# Mutating a minibinder against ribosomal protein uL11

The target is large ribosomal subunit protein uL11 from Dehalococcoides mccartyi.

Target sequence: MAKKVKAIVKLQIPAGKANPAPPIGPALGQHGINIMGFCKEYNDRTASMAGTIVPAEITIYDDRSFTFITKTPPAADLLKKAAGVEAGSGTPSKSVVAVISKGQLREIASVKMKDLNAVNIEGAERIIEGTARSMGIKVE

Starting binder sequence: SMSLEDFYEYFLELVKKGFSKEEIKEMLRKKIEREPEYAELLRKILKMVENHFDEIREFYKEQQ

Backbone model:
Amino acid sequence: MAKKVKAIVKLQIPAGKANPAPPIGPALGQHGINIMGFCKEYNDRTASMAGTIVPAEITIYDDRSFTFITKTPPAADLLKKAAGVEAGSGTPSKSVVAVISKGQLREIASVKMKDLNAVNIEGAERIIEGTARSMGIKVE
Amino acid sequence: SMSLEDFYEYFLELVKKGFSKEEIKEMLRKKIEREPEYAELLRKILKMVENHFDEIREFYKEQQ
């Protein structure tokens, strides 16, 4: 690309909740880019992930344009949200702390597909189910 | 001591209270005179007010 990178800004943002208050406003405003343009686009991309923290990596160019990518939340965070718990069991063979449905599992797997080294949705589901088991979350 | 984020929050509170862009700029210029030790930070905020006031005001109007 012909554009020269001026700065890279990394922020932890609650999905769907980007706004011009700190830390977003000061971090981006120092570079003179369109703060609300970022917030609207970030919120649109992350609306389906509400209740989780979705990090953004924002690349700012000399011409005050920007691009950004979002990182998917860790599978453990997605599973906690789906199960309605704050923490896993720690000893999954002894106790089950929560249950999620197969539909919820598939939804999480589809979100994580871009980050997982899985060939298909079934492979991604197996990976996510393994994580759920380690946290004491049963899939039914 | 005050940080950039502290002064930025001050700016936001003035926007939420309905102060105009020019009122906020004048308040910040007076603050630079009273607190010259913070002049560098406050000048950054002045630039942000110039560049971003309209979009920030519009956001908080939509929150009503």

Every structure and binding verdict here comes from computation, not measurement.

## 1. H52D/Y60W

In binder helix 3, H52 hydrogen-bonds to the backbone of target G29 and touches target G32 and I35, while Y60 rests on target P20. Against the starting design, H52D/Y60W is predicted to be equivalent.

D52 moves the hydrogen bond to the target's I35 backbone. W60 makes no lasting contact, but binder Y8 and I56 now touch target P20, so gains may offset losses. The starting design remains the parent.

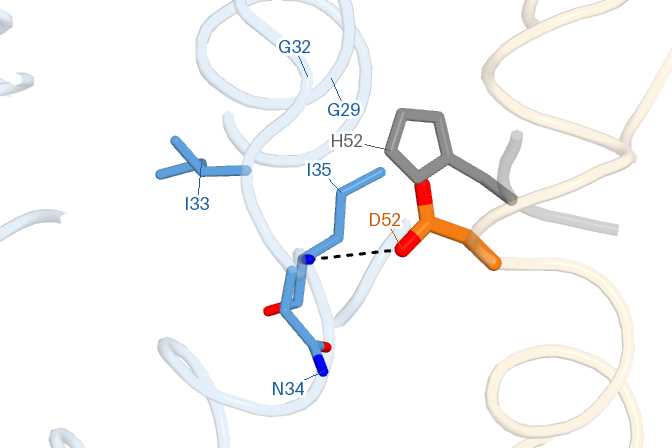
H52D near target G29 and I35, with the old side chain gray, the new one orange and target residues blue. These views use one predicted model apiece and draw its polar contacts as dashes; the discussion ignores those that don't recur across predictions.

## 2. Y8T

Y8, in binder helix 1, lies against target P22, G25 and P26 and hydrogen-bonds to the P20 backbone. The Y8T mutant is predicted to bind far worse.

It cannot be placed reliably on the target. Threonine is probably too short to replace a ring spread across proline and glycine. The parent stays.

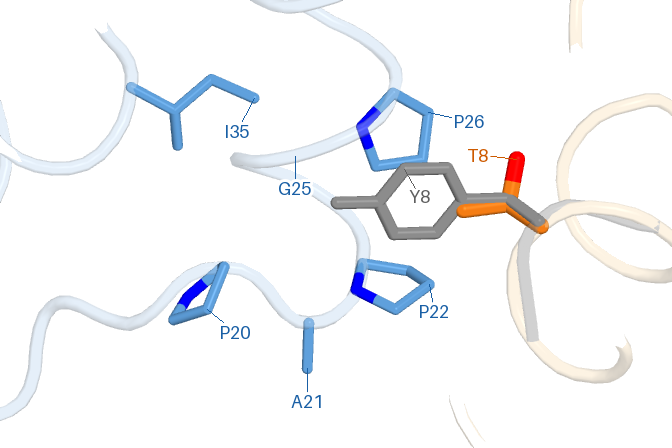
Y8T laid onto the parent's pose, near target P20, P22, G25 and P26.

## 3. L4I/F59L

Binder L4, in helix 1, touches target Q30, and F59, in helix 3, meets target N19, P20 and M36. In the prediction, L4I/F59L seems to hurt binding badly.

No dependable arrangement emerges, so contacts cannot explain the drop. Either mutation could be responsible, and neither is kept.

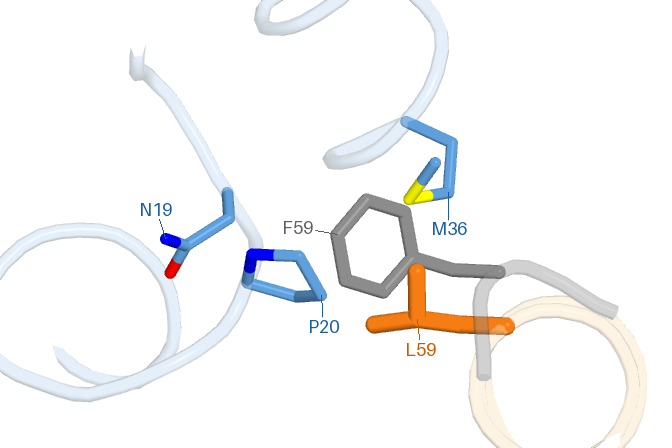
F59L beside target N19, P20 and M36.

## 4. F59H

Binder F59, on target N19, P20 and M36, now becomes histidine. The predicted outcome for binding is an improvement.

H59 keeps target P20 and M36 but leaves N19, which does not explain the gain. A more polar ring may suit this spot. This mutant becomes the parent.

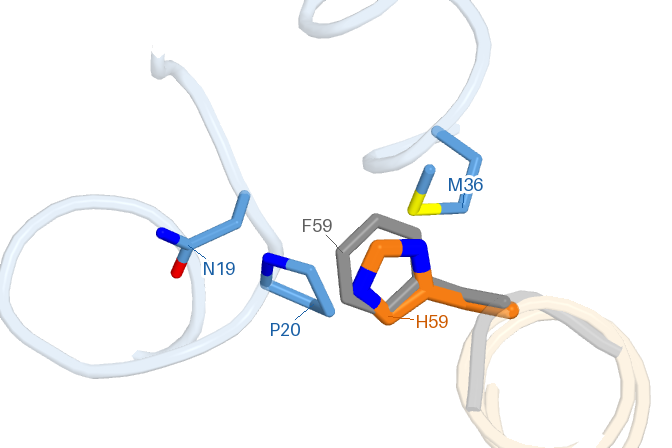
F59H beside target N19, P20 and M36.

## 5. N51L/H59Y

In binder helix 3, N51 has no regular partner, while H59 touches target P20 and M36. Compared with the parent, N51L/H59Y has stronger predicted binding.

L51 grazes target G32 and R64. Y59 covers target N19, P20 and M36, although binder Y60 slips off P20. Tyrosine may combine phenylalanine's reach with useful polarity, and leucine may favor the helix, but their effects cannot be separated. Both carry forward.

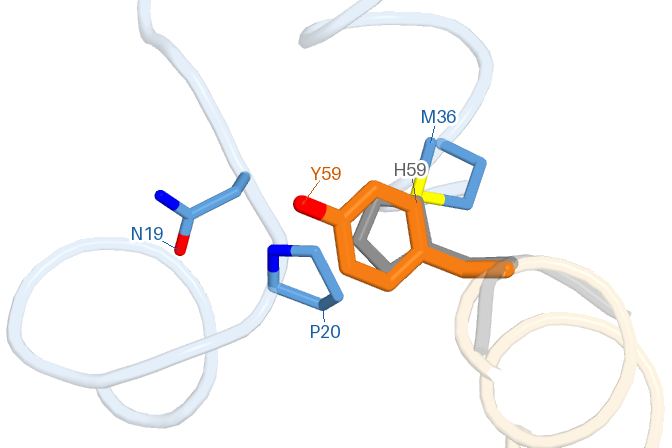
H59Y beside target N19, P20 and M36.

## 6. Y8I/I56M

Binder Y8 bonds to the target's P20 backbone and covers A21, P22, G25 and P26; binder I56, in helix 3, only brushes P20. The Y8I/I56M mutant is expected to bind much worse.

Its placement is uncertain. After Y8T, the missing ring is the likelier cause, though I56M could contribute. Both are dropped.

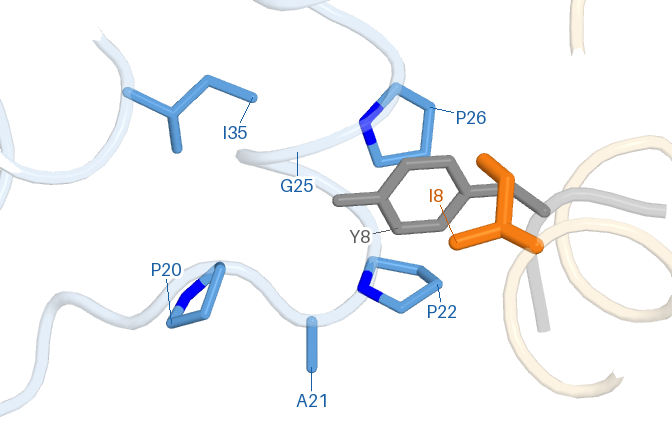
Y8I from the double mutant, near target P20, P22, G25 and P26.

## 7. Y8I

Y8I alone removes the same ring from target P22, G25 and P26, leaving binder I56 intact. It appears to hurt predicted binding severely.

Again there is no trustworthy complex, so Y8I suffices for the loss. Hydrophobicity alone seems inadequate, probably because a branched side chain lacks a broad, flat face. The parent is unchanged.

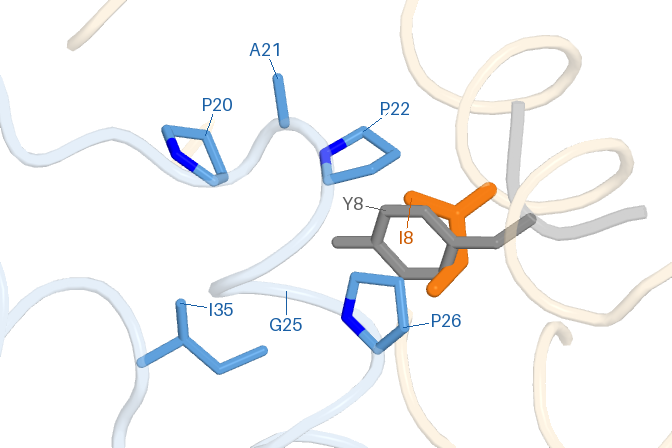
Y8I near target P20, P22, G25 and P26.

## 8. H52N

Binder H52, bonded to the target's G29 backbone and touching G32 and I35, changes to asparagine. The result is an improvement in modelled binding.

N52 touches target I35 and hydrogen-bonds to its backbone, which binder E55 stops doing. Binder Y8 gains target P20 and I35 while leaving A21, binder L51 settles on target G32, and binder E5 leaves target P26. The smaller residue may let its neighbors seat better. D52 made a similar bond without benefit, but it was charged and came with Y60W in an earlier parent. H52N is kept.

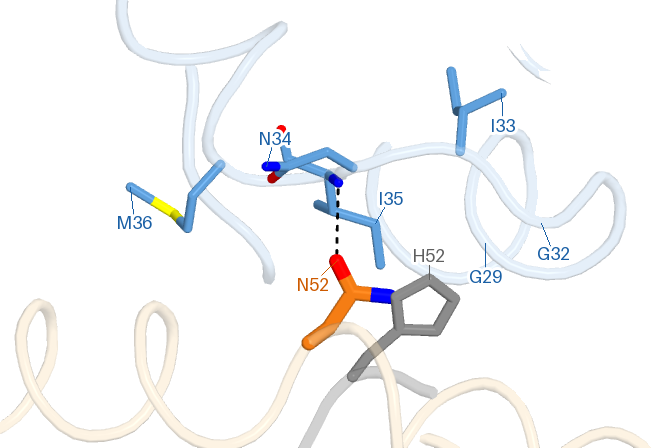
H52N near target G29, G32 and I35.

## 9. M48N

M48, in binder helix 3, lies against G29 and Q30 in a target helix. Relative to the parent, M48N is predicted to be far weaker.

N48 reaches only target G29, and a new bond from binder N52 to the target's I33 backbone does not compensate. A short, polar amide probably covers this surface less well than a long, nonpolar chain. M48 stays.

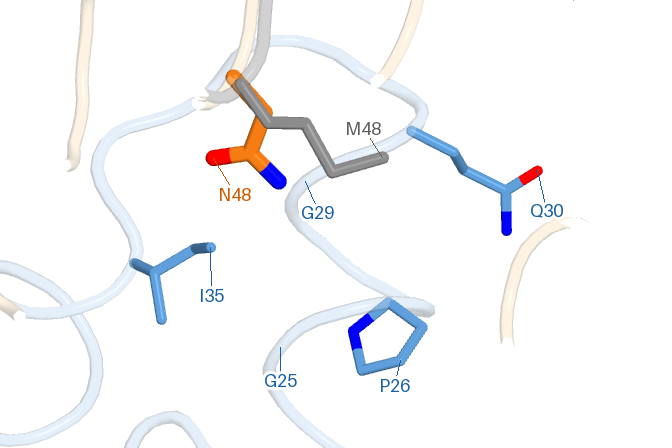
M48N near target G29 and Q30.

## 10. E9L/E58Q

Binder E9, in helix 1, touches target P22, while binder E58, in helix 3, has no consistent contact. The E9L/E58Q mutant is predicted to bind about as well as the parent.

L9 still meets target P22 and Q58 stays out of the interface, suggesting that neither charge is essential. Neither mutation is adopted.

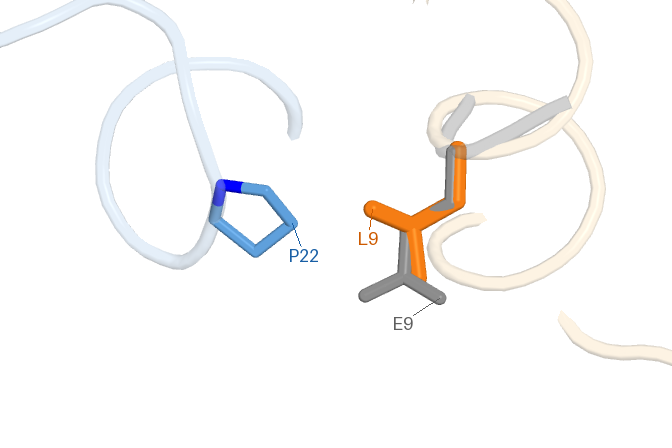
E9L beside target P22.

## 11. L12S

L12, in binder helix 1, touches A21 in a target loop. L12S seems to do great harm to computed binding.

S12 has no stable contact. Binder Y60, back on target P20 in this parent, loses it, while binder N52 gains a bond to the target's I33 backbone. Leucine's nonpolar bulk probably helps seat the binder against the loop, and it is retained.

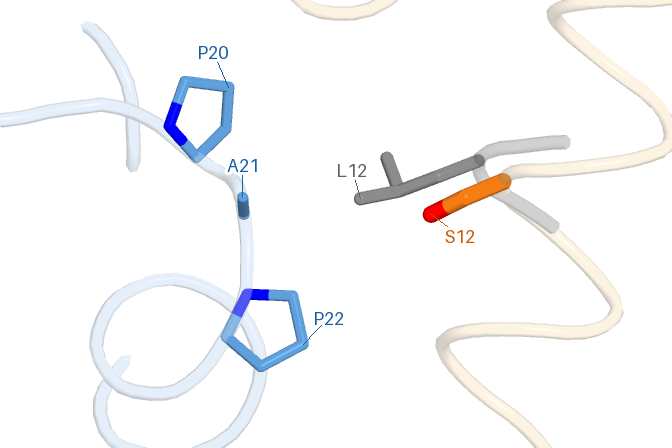
L12S near target P20, A21 and P22.

## 12. E55F

E55, in binder helix 3, hydrogen-bonds to target N34, touches M36 and forms a salt bridge with K40. Changing it to phenylalanine brings a steep decline in predicted binding.

F55 touches target P20, I35, M36 and C39, but both polar links vanish. Binder Y8, L12 and L51 also lose target I35, A21 and I33, respectively. The ring likely sacrifices charge pairing while displacing its neighbors. E55 stays.

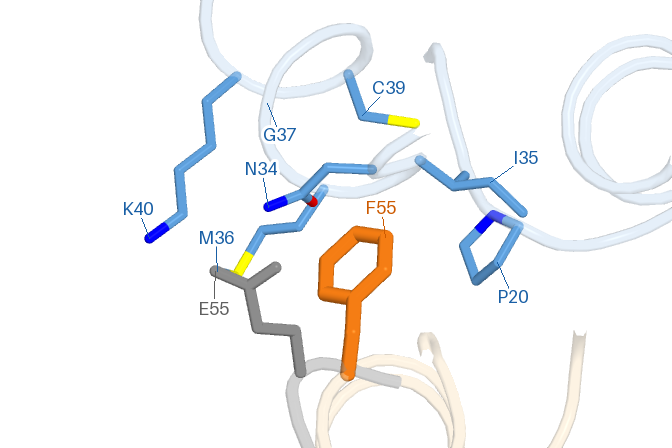
E55F among target P20, N34, M36, C39 and K40.

## 13. N52Y

Binder N52 rests on target I35 and bonds to its backbone. Set against the parent, N52Y gives much weaker modelled binding.

Y52 touches target G29, G32, I33 and I35 and bonds to the I33 backbone instead. Binder Y8 loses target I35 and binder L51 loses target G32, both gained with H52N. The bulky ring may prop the interface apart, and it is not kept.

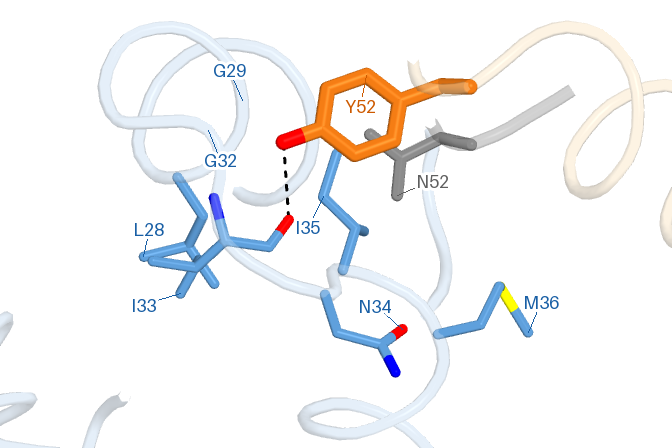
N52Y among target G29, G32, I33 and I35.

## 14. E9I

Binder E9 leans on target P22. E9I seems not to matter for predicted binding.

I9 keeps that contact, as leucine did, so the proline apparently accepts several kinds of side chain here. The parent stands.

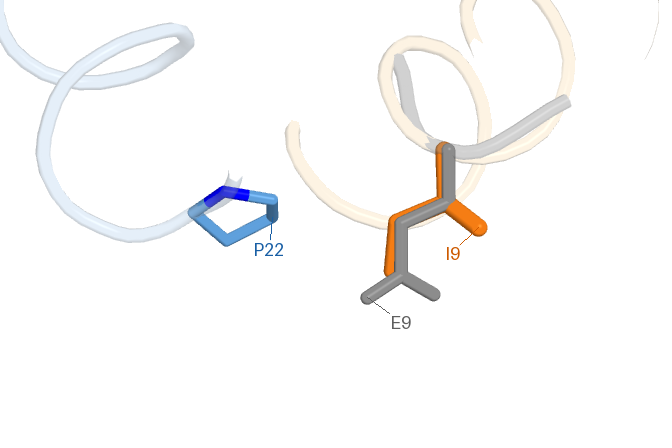
E9I beside target P22.

## 15. Y8F

Binder Y8 now spans target P20, P22, G25, P26 and I35 and bonds to the P20 backbone. Y8F removes its hydroxyl, and the outcome is essentially no change in predicted binding.

F8 loses the bond and the contacts with target P20 and P22 but keeps the rest, while binder E5 gains target P26. The ring thus seems more important than the hydroxyl. The parent keeps tyrosine.

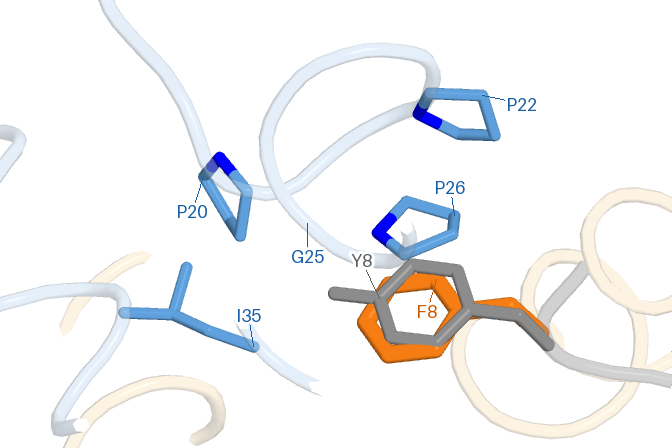
Y8F near target P20, G25, P26 and I35.

## 16. Y8V/N52V

Binder Y8 and N52 both touch target I35 and bond to the backbone at target P20 and I35, respectively. Versus the parent, Y8V/N52V is computed to be far weaker.

No reliable binding geometry is found. This fits the earlier losses of the ring, although V52 also lacks a hydrogen-bonding side chain and may share the blame. Both are discarded.

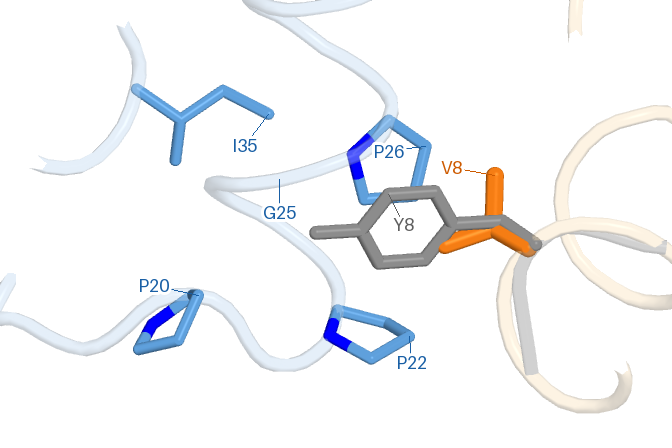
Y8V laid onto the parent's pose, near target P20, G25, P26 and I35.

## 17. Y8F/N52T

The same binder pair, bonded to target P20 and I35, becomes phenylalanine and threonine. The Y8F/N52T mutant is predicted to bind far worse.

F8 touches only target G25 and P26, and T52 meets target I35 without a hydrogen bond. Binder E55 trades its bond to target N34 for the I35 backbone, while binder L4 and L51 lose target Q30 and I33. Since Y8F alone was tolerated, the likely cause is N52T or the loss of both bonds together. The parent remains.

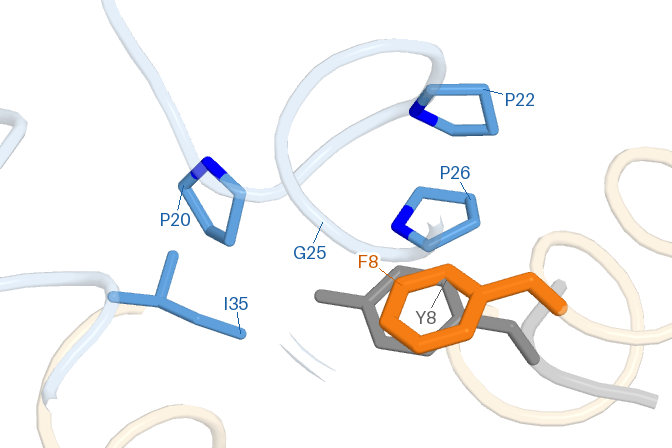
Y8F from the double mutant, near target P20, G25, P26 and I35.

## What this target wants from a binder

The best design is mutant 8, which carries N51L/H52N/F59Y relative to the start and is predicted to bind far better, with a confidently modelled interface.

Final sequence: SMSLEDFYEYFLELVKKGFSKEEIKEMLRKKIEREPEYAELLRKILKMVELNFDEIREYYKEQQ

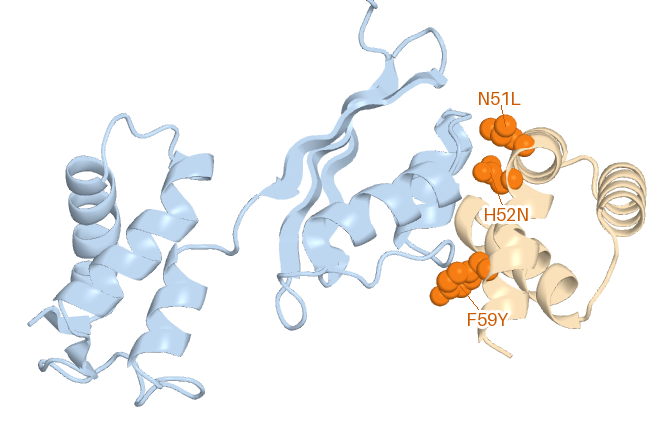
The final complex, with the target pale blue, the binder pale orange and the side chains of N51L/H52N/F59Y as orange spheres.

On binder helix 1, the predictions favor an aromatic ring at position 8, lying across target G25, P26 and I35, and a sizeable nonpolar residue such as L12 against target A21. Binder position 9 is permissive, accepting glutamate, leucine or isoleucine.

On helix 3, they favor a long nonpolar M48 on target G29 and Q30, a compact N52 bonded to the target's I35 backbone, and an acidic E55 paired with target N34 and K40. A ring with some polarity appears to suit position 59, over target P20 and M36, although tyrosine's gain there is known only together with L51.

The predictions argue against replacing the ring at binder position 8 with a branched side chain, putting small polar residues at 12 or 48, and placing large rings at 52 or 55. Those rings touch more of the target, yet they cost specific polar bonds and their neighbors' contacts, so judge each mutation by its effect on the whole interface.